# Mutating a minibinder against a Paenibacillus DUF4830 protein

Our target is a DUF4830 domain-containing protein from Paenibacillus.

Target sequence: MLNLAGCGKEISRDENTAKQYITAQGYKITSSKGEVSSYILDKGKLIGSTESTPYRQAWGVQKAQPDAFFGKRITIYRFTVSNHPLEQKYKSKTNVYIMLCEGRMIGGYSFPDIAGLLGAPYSLNGLTLEEVTGLGYQEWLRHWEKKYGD

Starting binder: SDEELEKRVKRIVKIFKKHADPKTVYAIRPGDIVTVWYTTKSGAMMMYRAPLSEETIKSLEQKVLDFVKKE

Backbone model:
């Protein structure tokens, strides 16, 4: 008997889409963790609570604006890769997080695969928030709060 | 045990709330790995991911203090 989990083709297509994008960047996948998060995007995810912190950070390191995705399901796939730009700085593999919506890659972020590292997340390709946005974090947060706050 | 792991998460969250902006500290625990997101008191966004071992937790507060001192 098939159930809602029987939509494995859609999940497999999403994971395959994420893998294809990563491989196209020249990164080598060493581990696949599959879908690690899924949520419906709304403003409450972006600001106003402690639960908003991971979403704010994920959306903050990419140029794509969350506005286009309100009300839609965002699914995140995690991979560990080698040959990532952060490898040069950290001498380690890198965790990459691919964000998909409606079957399309819409963004992502990365962080060194180093247990216990204290650091900011990077864009999918290893850029800081400042490098992506042209803003320091405090200025970026002020714009973010103005745009998505009540 | 799962109960022990939850106690370890609470200890870790307490450390971050003491030294970061406490209203920003959020953690998840799939299995025996914790991920914490937070903003420092100076306004930097931060992420931390580690196994929930006693050794990791014992070293965490000093690591956080050392980080703050370098700012």
């Amino acid at each position: 008997m098939l159930n809602l989990a029987g939509c494995g083709k859609e999940i497999s297509r999403d994971e395959n889409t994420a893998k294809q994008y990563i491989t196209a960047q020249g990164y080598k996948i060493t581990s696949s963790k599959g879908e690690v998060s899924s949520y419906i995007l709304d403003k409450g995810k972006l600001i106003g609570s402690t639960e908003s912190t991971p979403y704010r950070q994920a959306w903050g390191v990419q140029k794509a604006q969350p506005d286009a995705f309100f009300g839609k399901r965002i699914t995140i796939y995690r991979f560990t890769v080698s040959n990532h730009p952060l490898e040069q700085k950290y001498k380690s593999k890198t965790n990459v997080y691919i964000m998909l919506c409606e079957g399309r890659m819409i963004g992502g972020y990365s962080f060194p695969d180093i247990a216990g590292l204290l650091g900011a997340p990077y864009s999918l390709n290893g850029l800081t928030l400042e490098e992506v946005t042209g803003l320091g974090y405090q200025e970026w947060l002020r714009h973010w709060e103005k745009k998505y706050g009540d | 045990s799962d109960e022990e792991l939850e106690k370890r998460v609470k200890r870790i969250v307490k450390i971050f709330k003491k030294h970061a902006d406490p209203k920003t500290v959020y953690a998840i625990r799939p299995g025996d790995i914790v991920t914490v997101w937070y903003t420092t008191k100076s306004g930097a966004m931060m992420m931390y991911r580690a196994p929930l071992s006693e050794e990791t937790i014992k070293s965490l507060e000093q690591k956080v203090l050392d980080f703050v001192k370098k700012e």

Nothing here comes from a binding experiment; every structure and every effect is a prediction.

## The binder's second and third strands

Consider A20S, W37Y and M45L, which together are predicted to worsen binding greatly. In the starting design, our template for now, Trp37 on the second strand rests against the target's Thr53, Pro54 and Gln57. Met45 on the third strand lies among the target's Gln57, Pro121, Leu129 and Tyr137, while the loop residue Ala20 makes no lasting contact. The mutant cannot be placed reliably on the target. A smaller ring and a shorter, branched side chain may fit these surfaces poorly, but we cannot separate their effects.

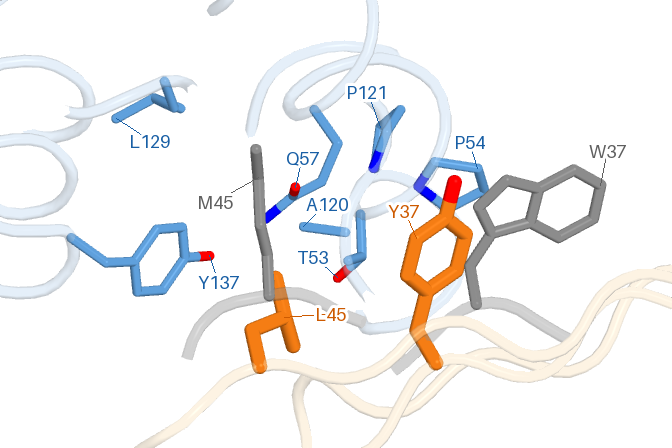
M45L and W37Y near the target's Pro54, Gln57 and Tyr137, with old side chains in gray, new ones in orange and target residues in blue. Each close-up shows one of several predicted models, with close polar atoms joined by dashes; some don't hold up in repeat predictions, and the text doesn't count them.

With T39V, R49K and K63R in place, predicted binding stays about level. Val39 leans on the target's Tyr137 just as threonine does. Lys49 keeps a backbone hydrogen bond to the target's Gly116, along with a positive charge near its Arg78. Arg63, on the second helix, still bonds to the Gly116 backbone but leaves the target's Leu118, which the binder's Val64 now meets. The binder's Ser42 loses its backbone bond to the target's Gln138. These conservative swaps bring no net gain, so we keep the template.

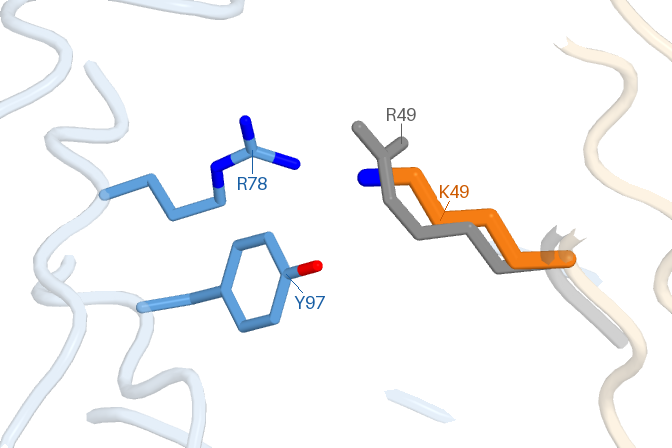
R49K beside the target's Arg78 and Tyr97.

Next, P22F, M45L and Y48N: against the template, the prediction is far worse. The binder's Pro22 only grazes the target's Thr50, but its Tyr48 lies against the target's Gly116 and Leu118. Asparagine offers little of that broad nonpolar surface, and Met45 is again shortened. Either could explain why no convincing complex emerges.

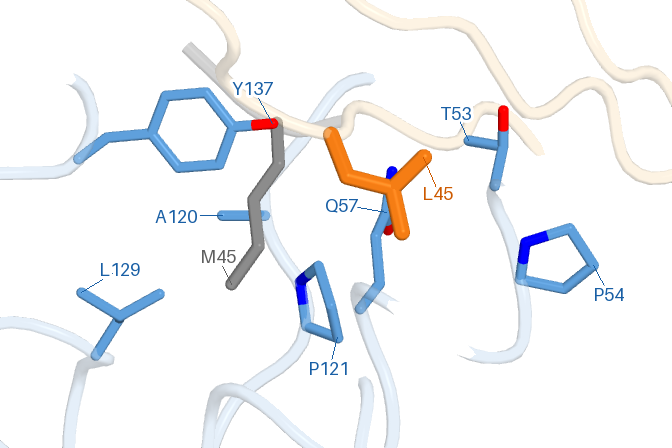
M45L overlaid on the template's pose, near the target's Gln57, Pro121 and Tyr137.

The binder with M45Q, M46E, Y48K and F67M should bind far less avidly than the template. Besides the contacts of Met45 and Tyr48, this puts at risk the packing of Met46 against the target's Leu118 and Gly119, and of Phe67 against Leu118. No dependable pose remains. Polar and charged groups are costly to bury, which plausibly matters on so nonpolar a patch.

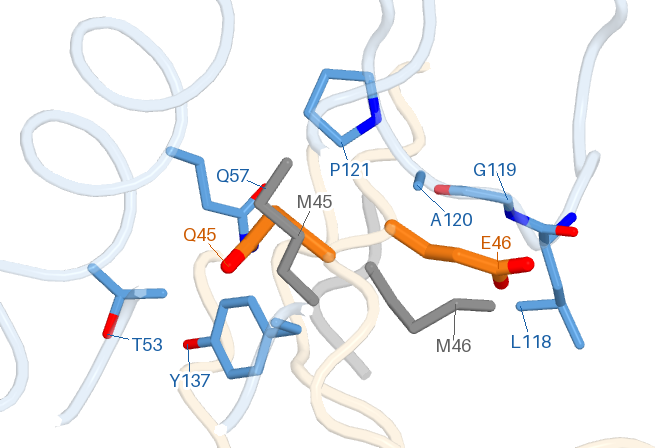
M45Q and M46E overlaid on the template's pose, by the target's Gln57, Leu118 and Pro121.

The A44L, R49F and A50V mutant shows much poorer predicted binding. The two alanines just brush the target, Ala44 at its Tyr137 and Ala50 at its Gly116. Phe49 removes the like charge near the target's Arg78, which sounds helpful, yet the mutant has no trustworthy pose. Added bulk may disturb the backbone pairing with Gly116, though the contacts cannot tell us.

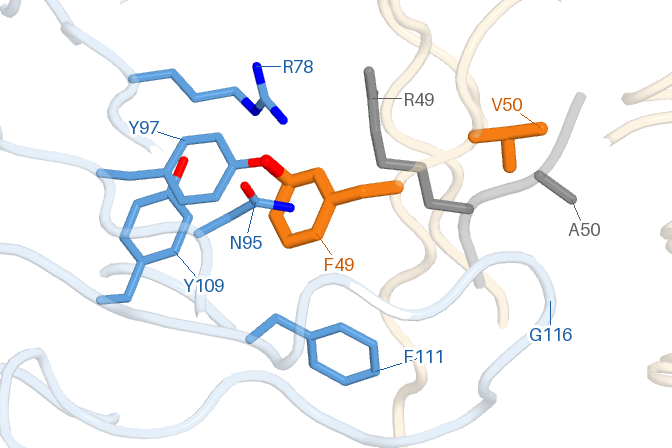
R49F and A50V near the target's Arg78, Tyr97 and Gly116.

## Around the target's Thr50 to Gln57 helix

Consider Y26L, M45Q and V64L, which are expected to worsen binding sharply. Tyr26, on the binder's first strand, covers the target's Thr50, Glu51 and Pro54, whereas Val64 only skims the target's Leu118. The mutant finds no settled position. Losing a ring against proline and making position 45 polar are both plausible costs.

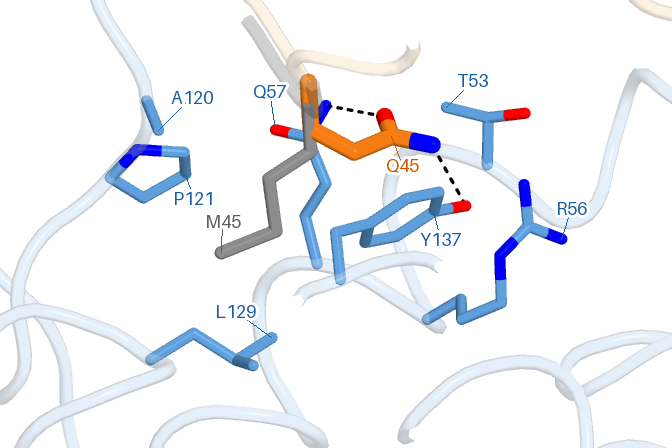
M45Q among the target's Gln57, Pro121, Leu129 and Tyr137.

With T24N, V25D, Y38H and Y48L in place, predicted binding falls steeply. The binder's Thr24 and Tyr38 make backbone hydrogen bonds to the target's Thr53 and Gln57, respectively, and its Val25 lightly touches the target's Thr50. New side chains could in principle preserve backbone bonds, but the modelled complex is unreliable. The local shape may shift, or Leu48 may be a poor substitute for the ring against the target's Leu118.

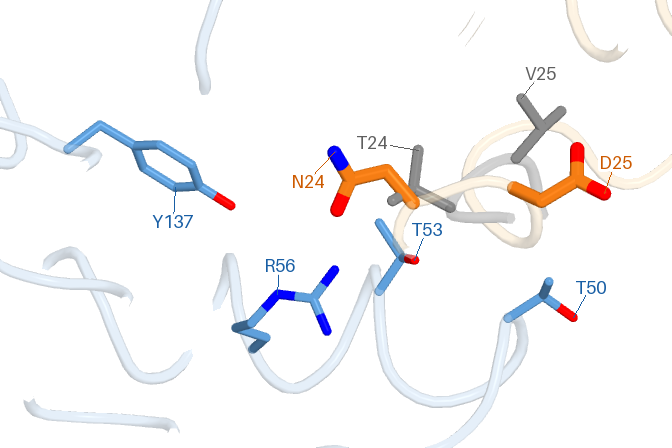
T24N and V25D overlaid on the template's pose, near the target's Thr50 and Thr53.

For K23M, G43Y, M45Y and P51Y, the computed comparison with the template comes out far worse. Apart from Met45, these binder residues sit at the fringe: Lys23 by the target's Ser49 and Thr50, Gly43 by its Tyr137 and Gln138, and Pro51 by its Ala115. No credible pose is found. Replacing glycine and proline with large rings could strain the strand, so we learn little about Tyr45 alone.

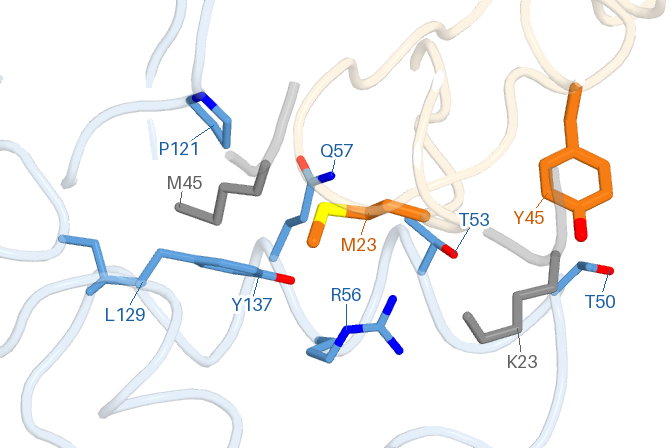
M45Y and K23M overlaid on the template's pose, near the target's Thr50, Gln57 and Tyr137.

The binder with Y38E, M46Y, Y48F and V64T is expected to bind much less avidly than the template. Tyr38 and Met46 both make backbone bonds to the target's Gln57, and Met46, Tyr48 and, faintly, Val64 meet its Leu118. Here too the placement is uncertain. Phe48 loses only a hydroxyl, so the charge at 38 or the bulk at 46 seems a likelier cause, but that is inference.

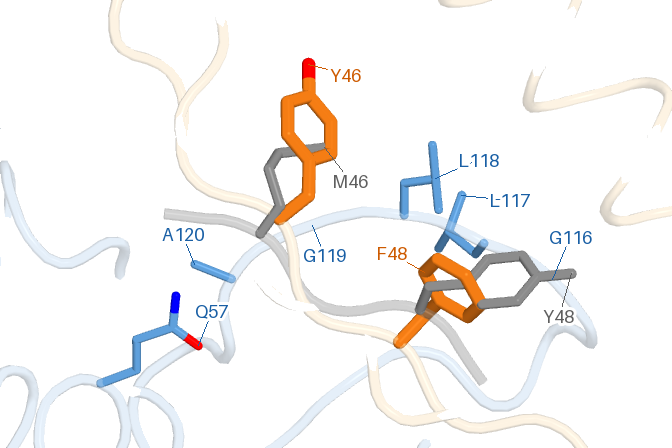
M46Y and Y48F along the target's Gly116 to Ala120 loop.

The T24L, W37L and G43I mutant shows far poorer binding in the prediction, with no clear docking position. Leu24 changes the loop that bonds to the target's Thr53, and Ile43 puts a branched side chain near its Tyr137. Like tyrosine earlier, leucine at 37 offers less surface than tryptophan to the target's Pro54 and Gln57, which may contribute.

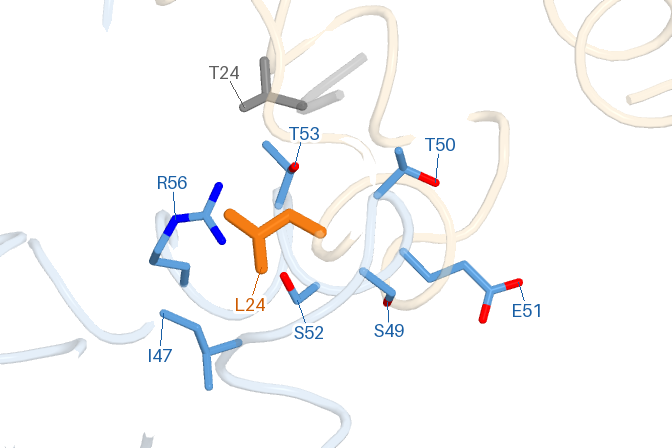
T24L overlaid on the template's pose, beside the target's Thr50 and Thr53.

## The surface by the target's Tyr137

Consider A44K, M45F and F67S, which are predicted to improve binding. Phe45 keeps methionine's contacts with the target's Gln57, Pro121, Leu129 and Tyr137, and also reaches its Arg56 and Trp140. Lys44 now rests on Tyr137, while the binder's Thr39 comes away from it. Ser67 gives up most of the contact with the target's Leu118. A flat, nonpolar ring filling this pocket is an attractive explanation, although the mutations arrive together. All three carry forward as the new template.

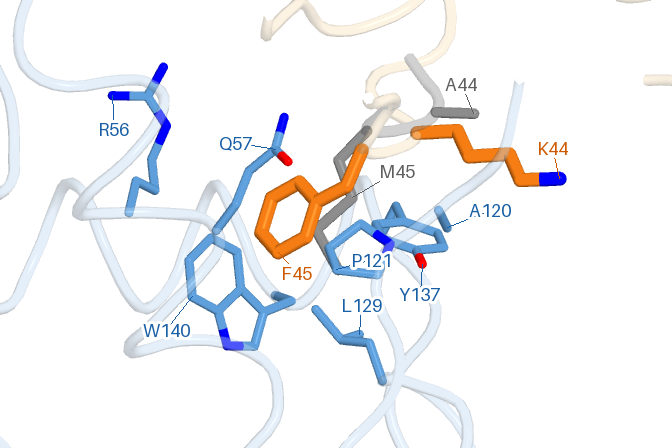
M45F and A44K by the target's Arg56, Tyr137 and Trp140.

With I12V, T39N and T56R in place, expected binding drops far below that of the new template. None of the original residues, Ile12 and Thr56 in the binder's helices or Thr39 in its second strand, holds a steady contact with the target. Even so, no reliable complex is obtained. The contacts do not explain this; an effect on the binder's own fold is possible.

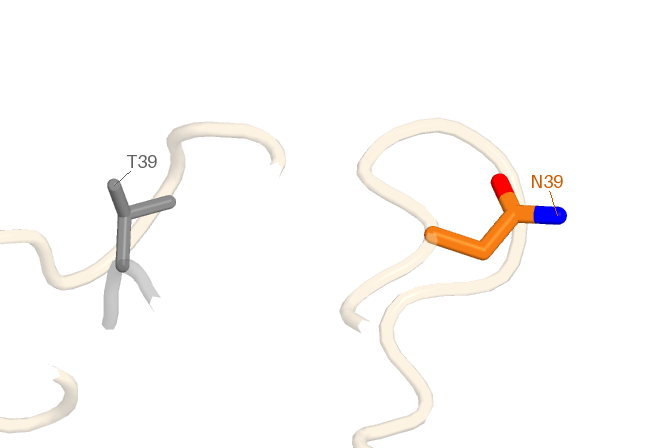
T39N overlaid on the template's pose, with no target residue near enough to draw.

Take Y38F, Y48V and A50K against the template: the prediction is much worse. Phe38 removes a hydroxyl from a residue bonded to the target's Gln57, and Lys50 adds length and charge near its Gly116. Val48 is much smaller than the ring that covers the target's Gly116 and Leu118, one possible reason the mutant lacks a convincing pose.

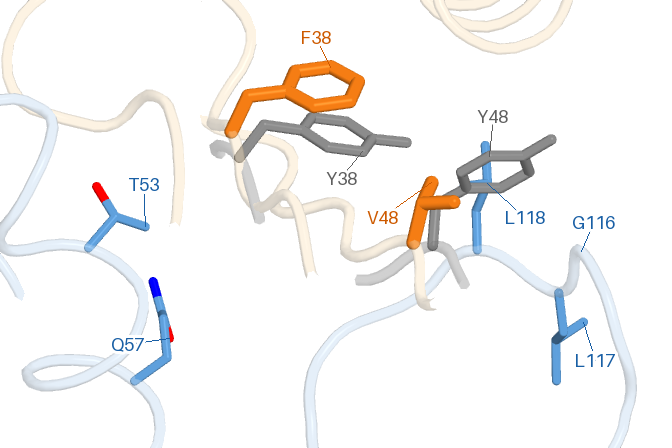
Y48V and Y38F near the target's Gln57, Gly116 and Leu118.

The binder with T24L, W37S, F45H and A50T should bind far less avidly than the template. Ser37 strips away the ring over the target's Pro54, and His45 puts a smaller, polar ring in the pocket by its Trp140. The binder's contacts with the target's Thr53 and Gly116, through positions 24 and 50, may suffer too. Without a dependable pose, we cannot divide the blame.

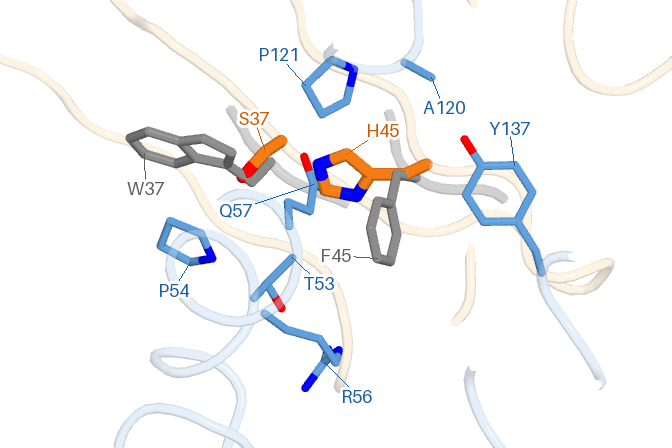
F45H and W37S overlaid on the template's pose, near the target's Pro54, Gln57 and Tyr137.

The K23P, K44E and F45H mutant shows much poorer predicted binding. This time we do have a pose to read. His45 touches the target's Thr53, Gln57 and Tyr137 and hydrogen-bonds to Tyr137, but loses its Arg56, Pro121, Leu129 and Trp140. Glu44 hardly reaches Tyr137, and Pro23 lacks the backbone bond that Lys23 makes to the target's Thr50 in this template. The binder's Tyr38 does gain contact with the target's Leu118. The new contacts apparently fail to repay what is lost.

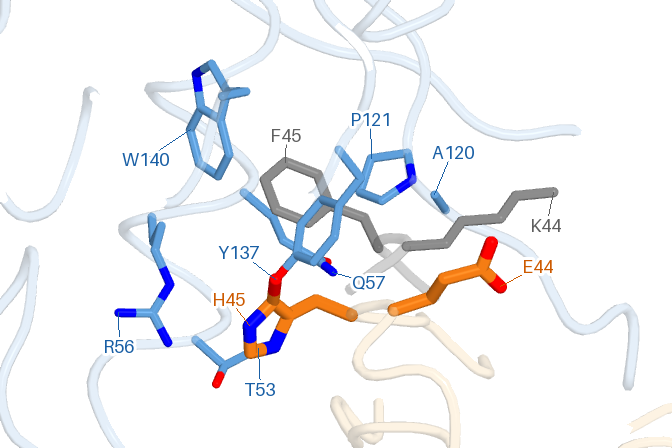
F45H and K44E near the target's Gln57, Tyr137 and Trp140.

## The target's Gly116 loop and its neighbours

Consider F16M, T24A, R49I and K63R, which are computed to worsen binding severely. Phe16, on the binder's first helix, presses on the target's Leu118. Thr24 bonds to the target's Thr53, and both Arg49 and Lys63 bond to its Gly116. The mutant has no secure placement. Arg63 was tolerated in an earlier combination, so suspicion leans toward the other mutations.

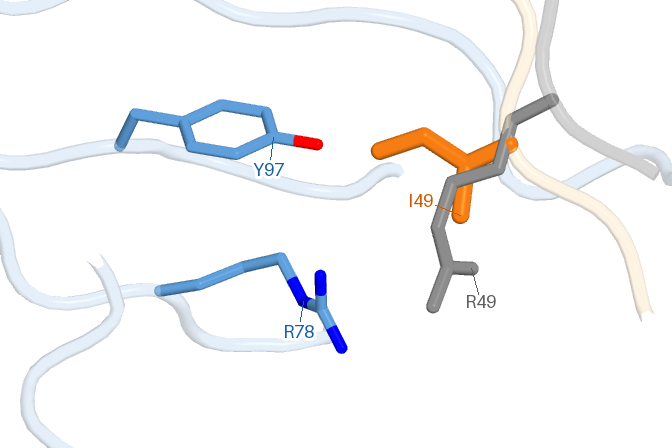
R49I overlaid on the template's pose, beside the target's Arg78 and Tyr97.

With F16L, K44L, R49Y and A50I in place, modelled binding falls a long way, and the pose is again uncertain. The mutations remove Phe16's ring from the target's Leu118, replace the lysine on its Tyr137, and add bulk beside its Gly116. Phenylalanine, isoleucine and tyrosine at binder position 49 have now all appeared in much weaker predicted designs. Removing the like charge near the target's Arg78 is evidently no guarantee of a gain.

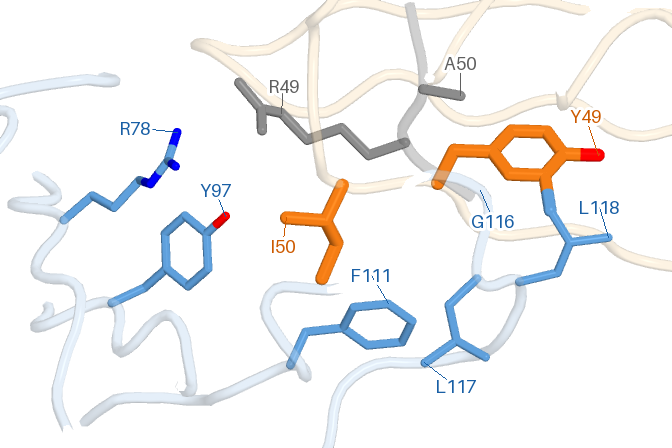
R49Y and A50I near the target's Arg78, Phe111 and Gly116.

For Y38E, F45L, R49K and A50T, the predicted result is far worse than the template, with no well-defined complex. Lys49 preserved the bond to the target's Gly116 earlier, though Thr50 now adds bulk next door on the binder. More plausibly, Leu45 underfills the pocket by the target's Trp140, or Glu38 places an unwelcome charge near its Gln57.

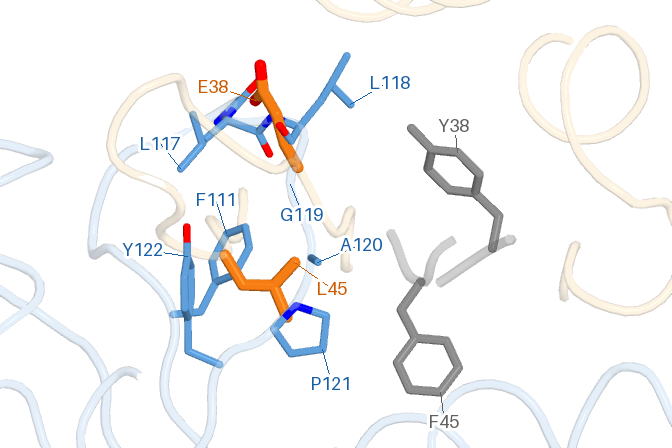
F45L and Y38E overlaid on the template's pose, with the target's Leu118, Gly119 and Pro121.

The binder with I28K, P30S, T39N and V64L should bind more avidly than the template. Two positions without steady contacts gain hydrogen bonds: Lys28, on the first strand, to the backbone of the target's Val36, and Asn39 to its Gln57. Ser30 stays clear of the target. Leu64 reaches the target's Leu118 more fully than valine does, and the binder's Tyr38 joins it there. T39N and V64L each appeared earlier in a failing combination, so a poor group result need not condemn every member. No single mutation can claim this gain, and all four carry forward.

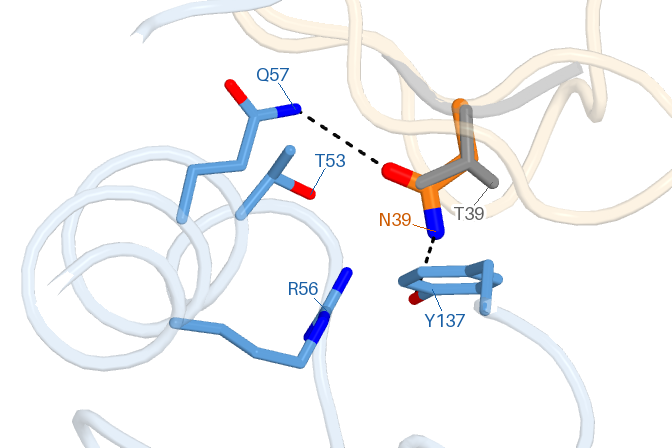
T39N by the target's Thr53, Arg56 and Gln57.

## What this target wants

The best design overall carries I28K, P30S, T39N, A44K, M45F, V64L and F67S. It is predicted to bind better than the starting design, and its interface is modelled with confidence.

Final binder: SDEELEKRVKRIVKIFKKHADPKTVYAKRSGDIVTVWYNTKSGKFMMYRAPLSEETIKSLEQKLLDSVKKE

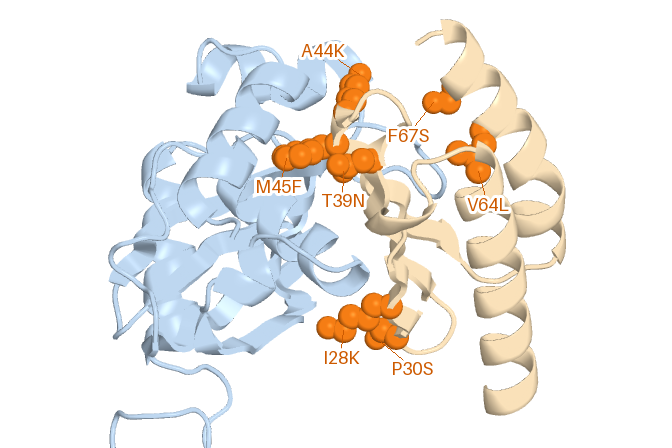
The final complex, with the target in pale blue, the binder in pale orange and side chains that differ from the start as orange spheres.

The predictions favor phenylalanine at binder position 45, in a pocket formed by the target's Arg56, Gln57, Gly60, Val61, Pro121, Leu129, Tyr137 and Trp140. They favor keeping the broad rings of Tyr26 and Trp37 over the target's Pro54, and surrounding its Leu118 with nonpolar surface from Phe16, Tyr38, Met46, Tyr48 and Leu64.

The binder's Met47 and Arg49 pair backbone to backbone with the target's Gly119 and Gly116, and Met47 also lies against its Phe111 and Pro121. Long, positive side chains appear acceptable at 49 and 63, despite the target's nearby Arg78. Toward the edges, the favored design uses Lys28 and Asn39 for hydrogen bonds, and keeps the backbone bonds of Lys23, Thr24 and Ser42.

The predictions argue against leucine or more polar residues at 45, smaller side chains at 37, replacing Tyr48, and adding bulk at 43 or 50. Each warning comes from mutations made in groups, so it marks a risky region without proving the effect of any one substitution.